# Designing a minibinder against a STAS-like domain-containing protein

The target is a STAS-like domain-containing protein from an unclassified Clostridium.

Target sequence: MENEIKLFDVISSNNAETPTQGDLAYNEILPIIRDFLVKEKRFYINFENINNITTAFLNNSIGKLFFELDGKKLEELMAFRGFVNQSQVKTLRHSIANAISLSRVNYKKVSN

Starting binder sequence: MSSEKYDFSNLSEEALEFLRKYARLPAKIIVEYYKENPPKSEESKELLEEAEALVEFLKKRFYN

Structure prediction before any mutation:
Amino acid sequence: MENEIKLFDVISSNNAETPTQGDLAYNEILPIIRDFLVKEKRFYINFENINNITTAFLNNSIGKLFFELDGKKLEELMAFRGFVNQSQVKTLRHSIANAISLSRVNYKKVSN
Amino acid sequence: MSSEKYDFSNLSEEALEFLRKYARLPAKIIVEYYKENPPKSEESKELLEEAEALVEFLKKRFYN
Repeated sequence: MENEIKLFDVISSNNAETPTQGDLAYNEILPIIRDFLVKEKRFYINFENINNITTAFLNNSIGKLFFELDGKKLEELMAFRGFVNQSQVKTLRHSIANAISLSRVNYKKVSN
Repeated sequence: MSSEKYDFSNLSEEALEFLRKYARLPAKIIVEYYKENPPKSEESKELLEEAEALVEFLKKRFYN
């Protein structure tokens, strides 16, 4: 019996795409994850059966945890597994590239 | 070259916070994926290197 949250069970969908889905997932997982942190238990977010995932979903579901809960404990205790294909990973690559690009525009804020 | 390619230290505090909010989770997910599925292409290897650098930098900056 592992400490695990199956995202498919939380959202009842193969696609984790929208901010609204993210908000609903956040509300369901928050008390479960809070309990893991209080007990200092390692746990996994499992992406099995999720065919598509977006940054919008991630920000509103998992990203929001870092504003409500202890971010250091989350970084130490929360891990990810169950990814079904490299296509999902490459989609997330665009999110990283975009964030870095926008950060460098913000680095140039003097010209704004 | 590798240190400059992945050096985020010259970013403003707003840019660093933006990276923390919007890039850290995708980067950590990519790192965890490639632990189970070692990259085979040069493109995938470069992606993993960049994601690892970002995760390590943000961890040190915000959670160390």

All structures and binding effects described here come from computation, not measurement.

## Trial 1: N10S/F18I

N10S/F18I leaves predicted binding about unchanged from the starting design, which remains the reference. In the binder's first helix, Ile18 keeps the phenylalanine's packing against target Ala99 and Leu102 and adds Ser103, suggesting that this patch needs no aromatic ring. Ser10, in the preceding loop, only grazes target Tyr107.

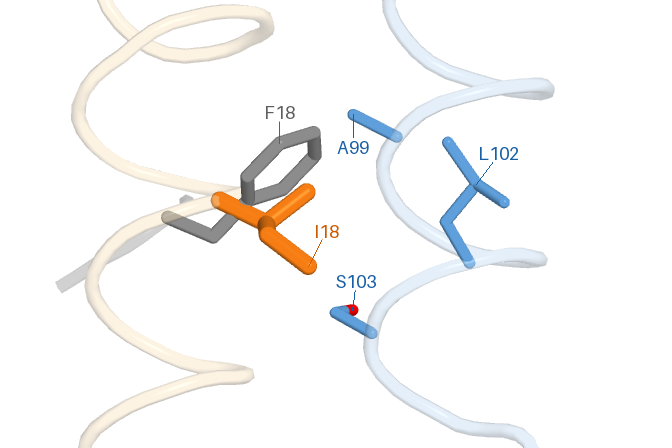
F18I beside target Ala99, Leu102 and Ser103, with the old side chain gray, the new one orange and target residues blue. Each close-up shows one of several predicted models, with close polar atoms joined by dashes; the discussion ignores those that don't recur across predictions.

## Trial 2: Y22R/A23M

Y22R/A23M is predicted to diminish binding and is set aside. In the reference's first helix, Tyr22 rests on target Asn59, while Ala23 lies at the edge of target Ile96 and Ala99. The variant cannot be placed reliably on the target, so contacts cannot show whether the added charge or the longer side chain at 23 is responsible.

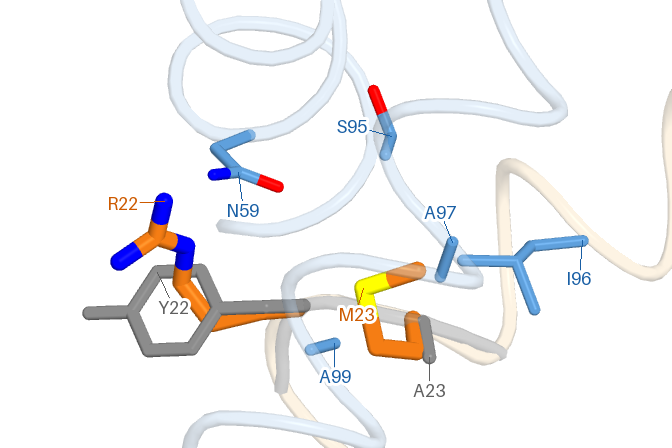
Y22R/A23M laid onto the reference pose near target Asn59, Ile96 and Ala99.

## Trial 3: E4M/R24Y

With E4M/R24Y, the modelled interaction gets stronger, and the variant becomes the reference. Binder Arg24 packs on target Phe66 and forms a salt bridge with Glu75. Its replacement, Tyr24, both lies against Glu75 and hydrogen-bonds to it, a pairing that suits a flat ring tipped with a hydroxyl. Binder position 4 makes no lasting contact before or after, so tyrosine is the likelier contributor, though it is not tested alone.

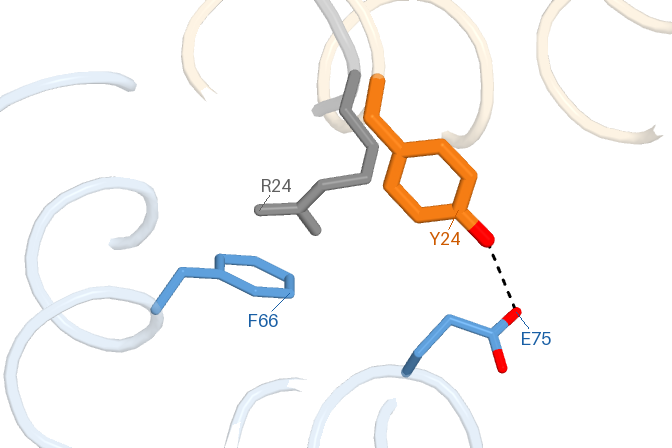
R24Y with target Phe66 and Glu75.

## Trial 4: Y6F/E32W

Y6F/E32W brings a large predicted gain, and both mutations are carried forward. In the first helix, Glu32 touches target Ala79 and Phe80 and hydrogen-bonds to the Phe80 backbone. Trp32 keeps that bond while spreading over target Phe47, Phe80, Arg81, Gly82 and Val84. A broad indole ring plausibly covers this partly nonpolar surface better than a carboxylate.

Meanwhile, binder Phe6 loses the tyrosine's contact with target Ile100, and the same loop gains contacts with target Tyr107 and Lys109. Either mutation could contribute.

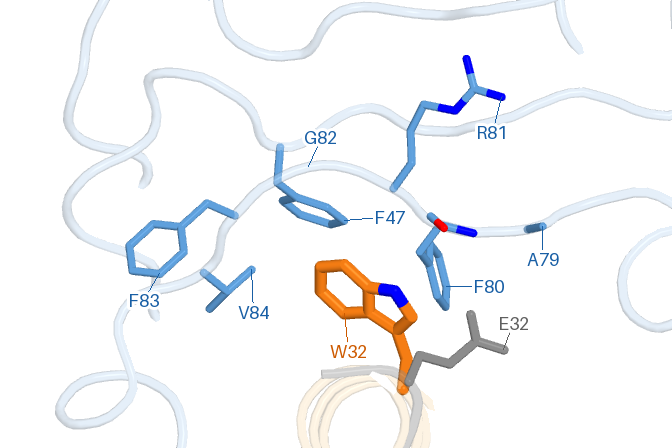
E32W among target Phe47, Phe80, Arg81, Gly82 and Val84.

## Trial 5: Y22N/E43R

Predicted binding holds roughly steady with Y22N/E43R, so the reference stays. Binder residue 22 now hydrogen-bonds to target Asn59 through its backbone, which asparagine can do as well as tyrosine. In the second helix, Arg43 gives up the glutamate's salt bridge to target Arg93, apparently at little cost.

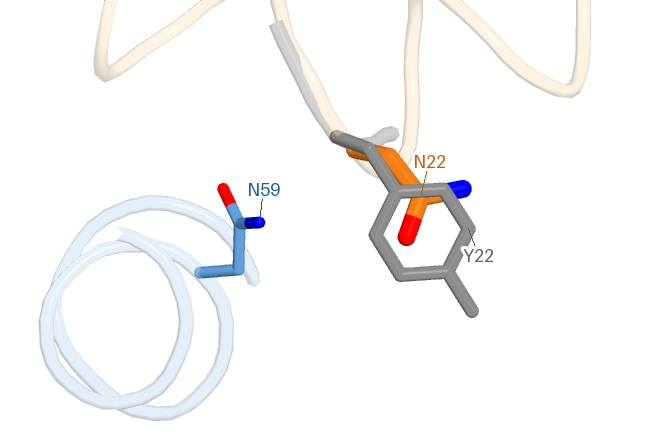
Y22N next to target Asn59.

## Trial 6: L11H/L47I

L11H/L47I makes little predicted difference and is not kept. In the binder's loop, Leu11 packs against target Arg104, whereas His11 only brushes it and Ser103. In the second helix, Ile47 preserves the leucine's contact with target Arg93, whose long aliphatic stem can support either nonpolar isomer.

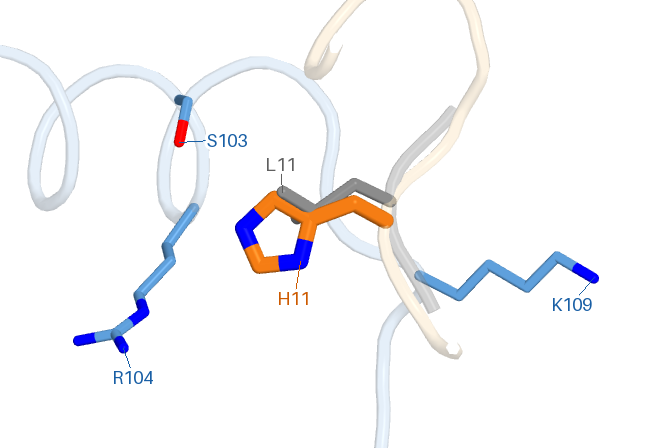
L11H near target Ser103, Arg104 and Lys109.

## Trial 7: A23I/P26L

A23I/P26L is a far poorer predicted binder, and the reference stands. Binder Ile23 presses on target Ile96 and Ile100, where alanine makes only glancing contact. Leu26 keeps the proline's contacts with target Thr55 and Ile96 but trades Asn59 for Leu58, and the backbone bond from binder Tyr22 to Asn59 disappears. The larger side chains may keep the helix from seating closely, despite the added nonpolar contact.

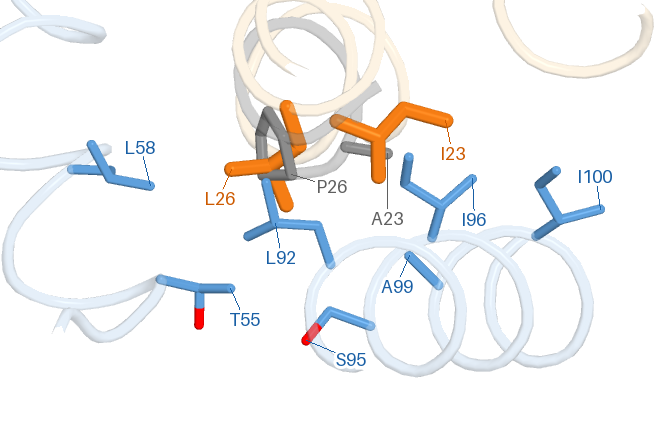
A23I/P26L facing target Thr55, Leu58, Ile96 and Ile100.

## Trial 8: L25V/S44D

L25V/S44D is predicted to boost binding and becomes the reference. Though smaller than leucine, binder Val25 retains target Leu58, Ile62 and Gly63 and also meets Phe66, suggesting a snug fit in this hydrophobic patch. In the second helix, Asp44 hydrogen-bonds to target Gln86, which serine only skims. Its negative charge may also suit nearby target Lys90. The two effects cannot be separated.

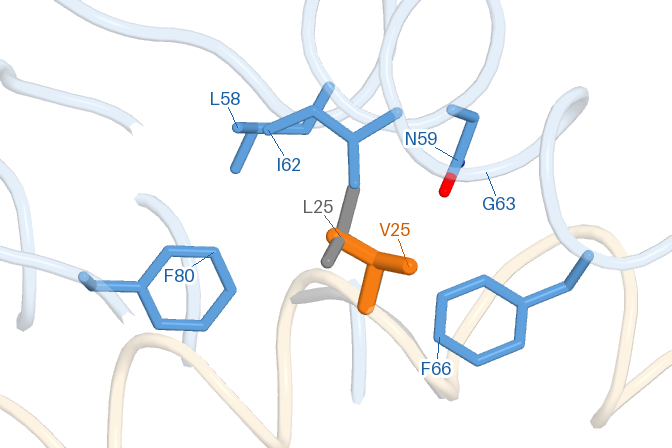
L25V against target Leu58, Ile62, Gly63 and Phe66.

## Trial 9: K21V/L47Y

K21V/L47Y yields neither a clear predicted gain nor a loss, leaving the reference in place. Binder Val21 packs on target Phe67 as lysine does, and Tyr47 takes over the leucine's place against target Arg93. That arginine gains a hydrogen bond from binder Tyr34 but loses its salt bridge to binder Glu43, changes that may offset each other.

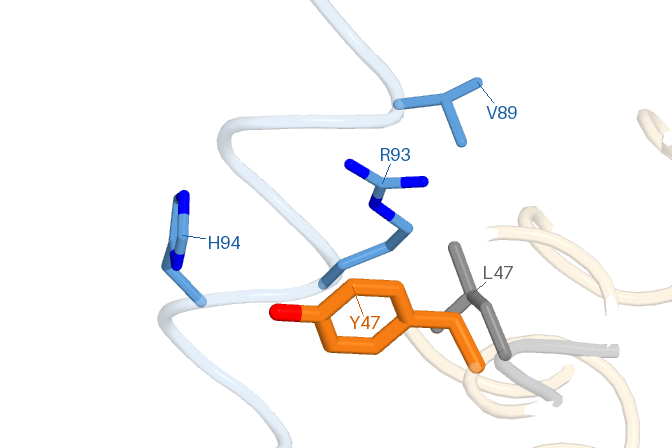
L47Y beside target Val89, Arg93 and His94.

## Trial 10: L11K/K21L

The modelled interaction gets much weaker with L11K/K21L, and the pair is discarded. Binder Lys11 hydrogen-bonds to target Ser103, but brings a positive charge close to Arg104, where leucine offers neutral packing. Leu21 still rests on target Phe67. Since the earlier variants with His11 and Val21 show little change, charge repulsion is the likeliest explanation, although it is not isolated.

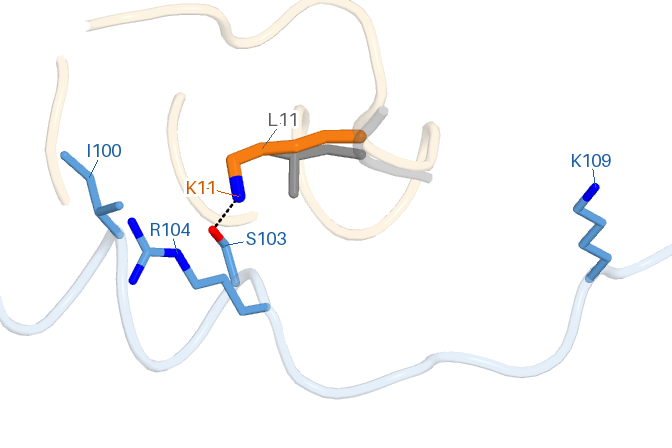
L11K near target Ser103 and Arg104.

## Trial 11: Y22P/A27Q

Y22P/A27Q causes a large predicted loss, so the reference is retained. In the reference, Tyr22 bonds through its backbone to target Asn59, and Ala27 lightly touches target Ile96. The variant has no dependable modelled placement. Proline could distort the helix at a position where asparagine is tolerated, or glutamine could crowd the alanine's site, but no contacts are available to decide.

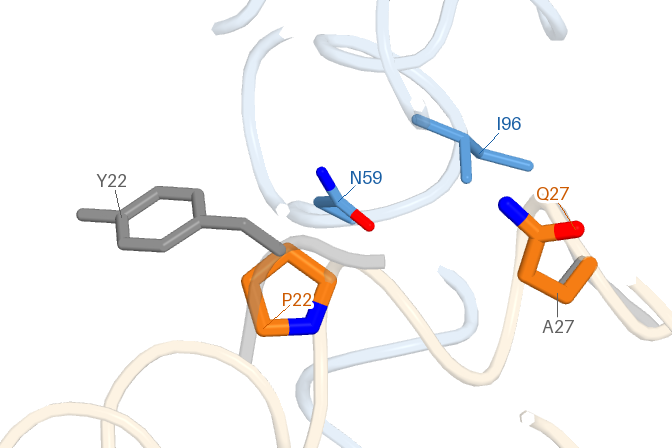
Y22P/A27Q laid onto the reference pose near target Asn59 and Ile96.

## Trial 12: A15K

A15K alone makes a better predicted binder, which becomes the reference. Early in the first helix, Ala15 packs on target Ser103 and Tyr107, whereas the long, flexible Lys15 hydrogen-bonds to target Asn98.

The neighborhood also rearranges. Binder Phe18 leaves target Ala99 and Leu102, while in the loop Phe6 meets target Ile100, Phe8 meets Ser103, and Asp7 forms a backbone-to-backbone hydrogen bond with Ser103. The benefit may come from this repositioning as well as from the lysine's own bond.

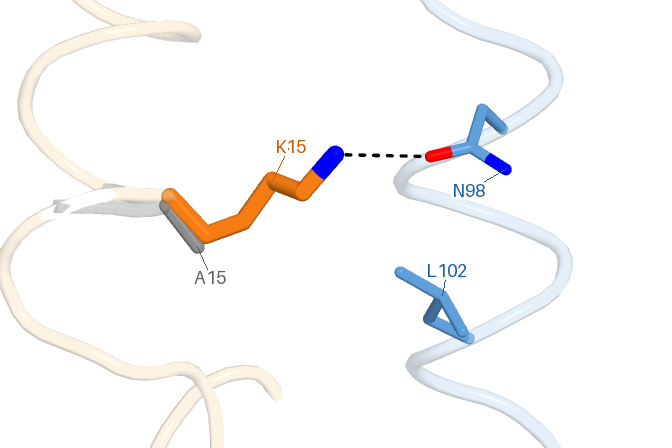
A15K near target Asn98 and Leu102, with the old binder laid onto the new pose.

## Trial 13: F6Y/E50Y

F6Y/E50Y weakens the modelled interaction and is not adopted. In the second helix, Glu50 forms salt bridges with target Arg93 and Arg104; neutral Tyr50 keeps only the packing on Ile100. Binder Tyr6 moves from the phenylalanine's site on target Ile100 and Arg104 to Tyr107, and the loop's backbone bond to Ser103 is lost. Both the missing charge and the shifted loop could matter.

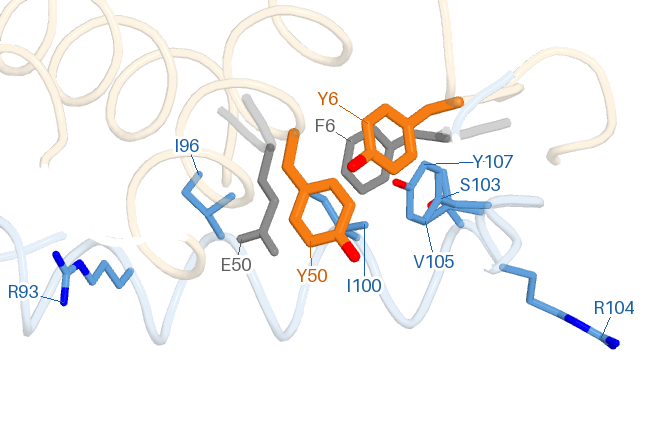
F6Y/E50Y with target Arg93, Ile100, Arg104 and Tyr107.

## Trial 14: F6H/E43L

For F6H/E43L the result is a predicted loss, and the reference stays. Smaller and more polar than phenylalanine, binder His6 leaves target Ile100 and scarcely reaches Arg104. The loop again loses its backbone bond to target Ser103. Leu43 cannot form the salt bridge to target Arg93, but losing it costs little in trials 5 and 9, which points toward position 6.

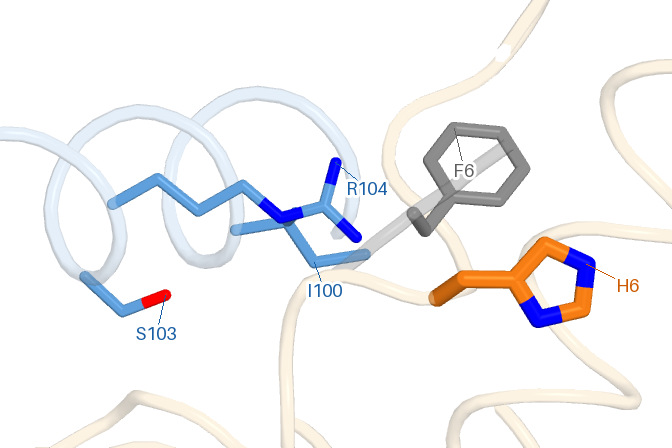
F6H near target Ile100, Ser103 and Arg104.

## Trial 15: Y24N/L47E

Y24N/L47E is predicted to diminish binding sharply and is dropped. The reference's Tyr24 packs on target Phe66 and Glu75 and hydrogen-bonds to the latter, while its Leu47 lies against target Lys90 and Arg93. Asparagine lacks the ring's reach, and glutamate offers less nonpolar surface despite its complementary charge. These explanations are tentative because the variant's position on the target is uncertain.

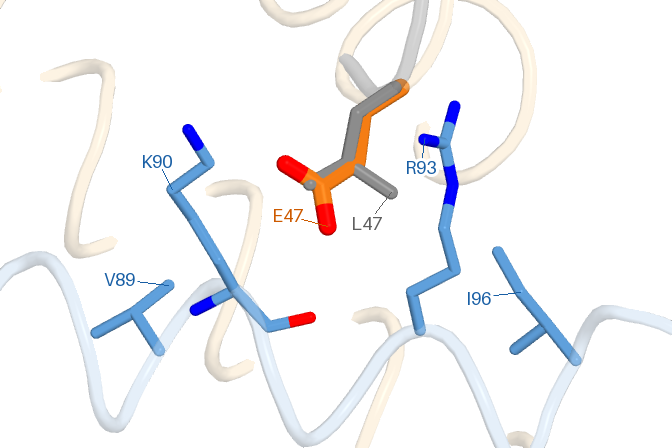
L47E laid onto the reference pose near target Lys90 and Arg93.

## Trial 16: L19F/L47V

L19F/L47V gives a poorer predicted binder, so neither mutation is kept. Binder Phe19 extends the leucine's contact with target Ala99 to Ile100 and Ser103, but binder Phe8 loses Ile100, perhaps displaced by the new ring. The shorter Val47 keeps target Arg93 and loses Lys90. Crowding at 19 or insufficient reach at 47 could account for the result.

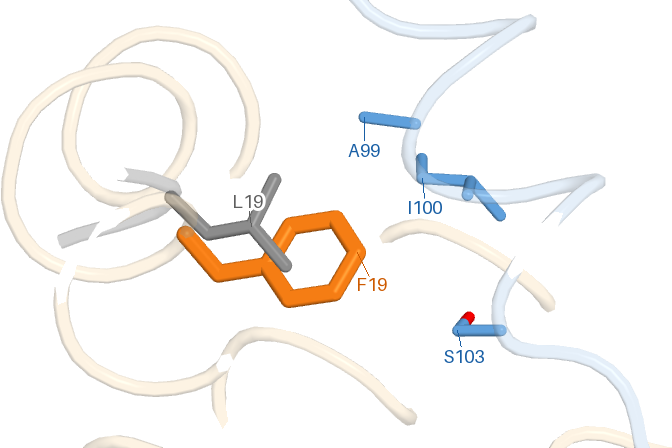
L19F against target Ala99, Ile100 and Ser103.

## Trial 17: K5I/E50D

With K5I/E50D the modelled interaction gets weaker, and the reference is unchanged. Binder Asp50 has the glutamate's charge and still touches target Ile100, yet forms neither salt bridge to Arg93 nor to Arg104, probably because it is one methylene shorter. The loop may share the blame: Ile5 loses the lysine's packing on target Tyr107, and the backbone bond to Ser103 disappears.

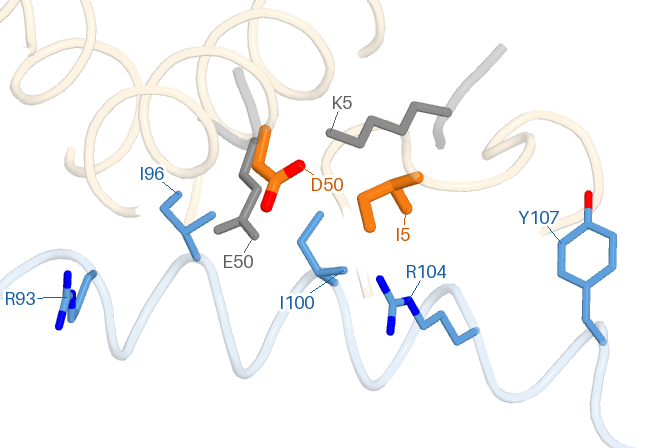
K5I/E50D with target Arg93, Ile100, Arg104 and Tyr107.

## Trial 18: Y24I

Y24I by itself produces a large predicted loss and is not carried forward. Binder Ile24 hardly meets target Glu75, losing both the tyrosine's hydrogen bond and its packing on Phe66. Along the same helix, Tyr22, Val25 and Pro26 also lose some of their contacts. As the Y24N variant also suggests, this site seems to need a long side chain with a polar tip.

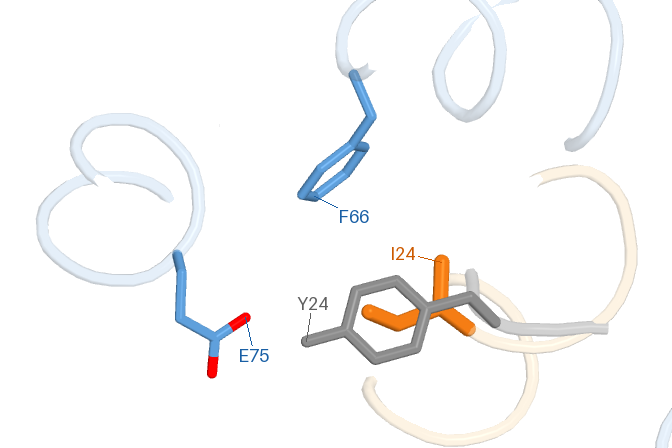
Y24I beside target Phe66 and Glu75.

## The final design

The best design overall is the reference from trial 12, carrying E4M/Y6F/A15K/R24Y/L25V/E32W/S44D. It is a far better predicted binder than the starting design, and its interface is modelled with confidence.

Final binder sequence: MSSMKFDFSNLSEEKLEFLRKYAYVPAKIIVWYYKENPPKSEEDKELLEEAEALVEFLKKRFYN

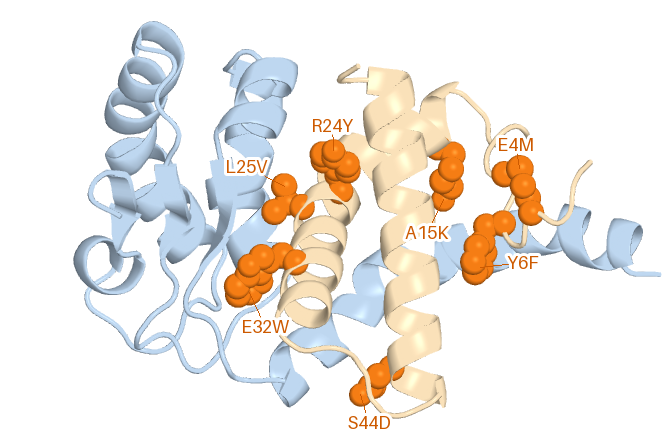
The final complex, with the target pale blue, the binder pale orange and side chains that differ from the start shown as orange spheres.

## What the target wants from a binder

The predictions favor a first helix that seats closely on the target's hydrophobic surface. Binder Val25, Ile29 and Ile30 supply aliphatic packing around target Leu58, Ile62 and Leu92. Beside them, the favored residues are Tyr24, joining target Phe66 and Glu75, and Trp32, covering the region around Phe80. Lys15 offers a long polar reach to target Asn98, and the loop does best with Phe6 against target Ile100 and Arg104. Lys15 and Tyr24 have the firmest support, since their positions are tested by single mutations.

In the second helix, the predictions favor acidic residues facing the target's basic side chains: Asp44 near Gln86 and Lys90, and Glu50, long enough to span Arg93 and Arg104. Binder Glu43 appears less important. Position 47 accepts leucine, isoleucine or tyrosine, while variants with valine or glutamate there fare worse.

The changes to avoid, mostly inferred from paired mutations, are added bulk at binder positions 19, 23, 26 and 27, proline or arginine at 22, a shorter side chain at 24 or 50, and a positive charge at 11 beside target Arg104.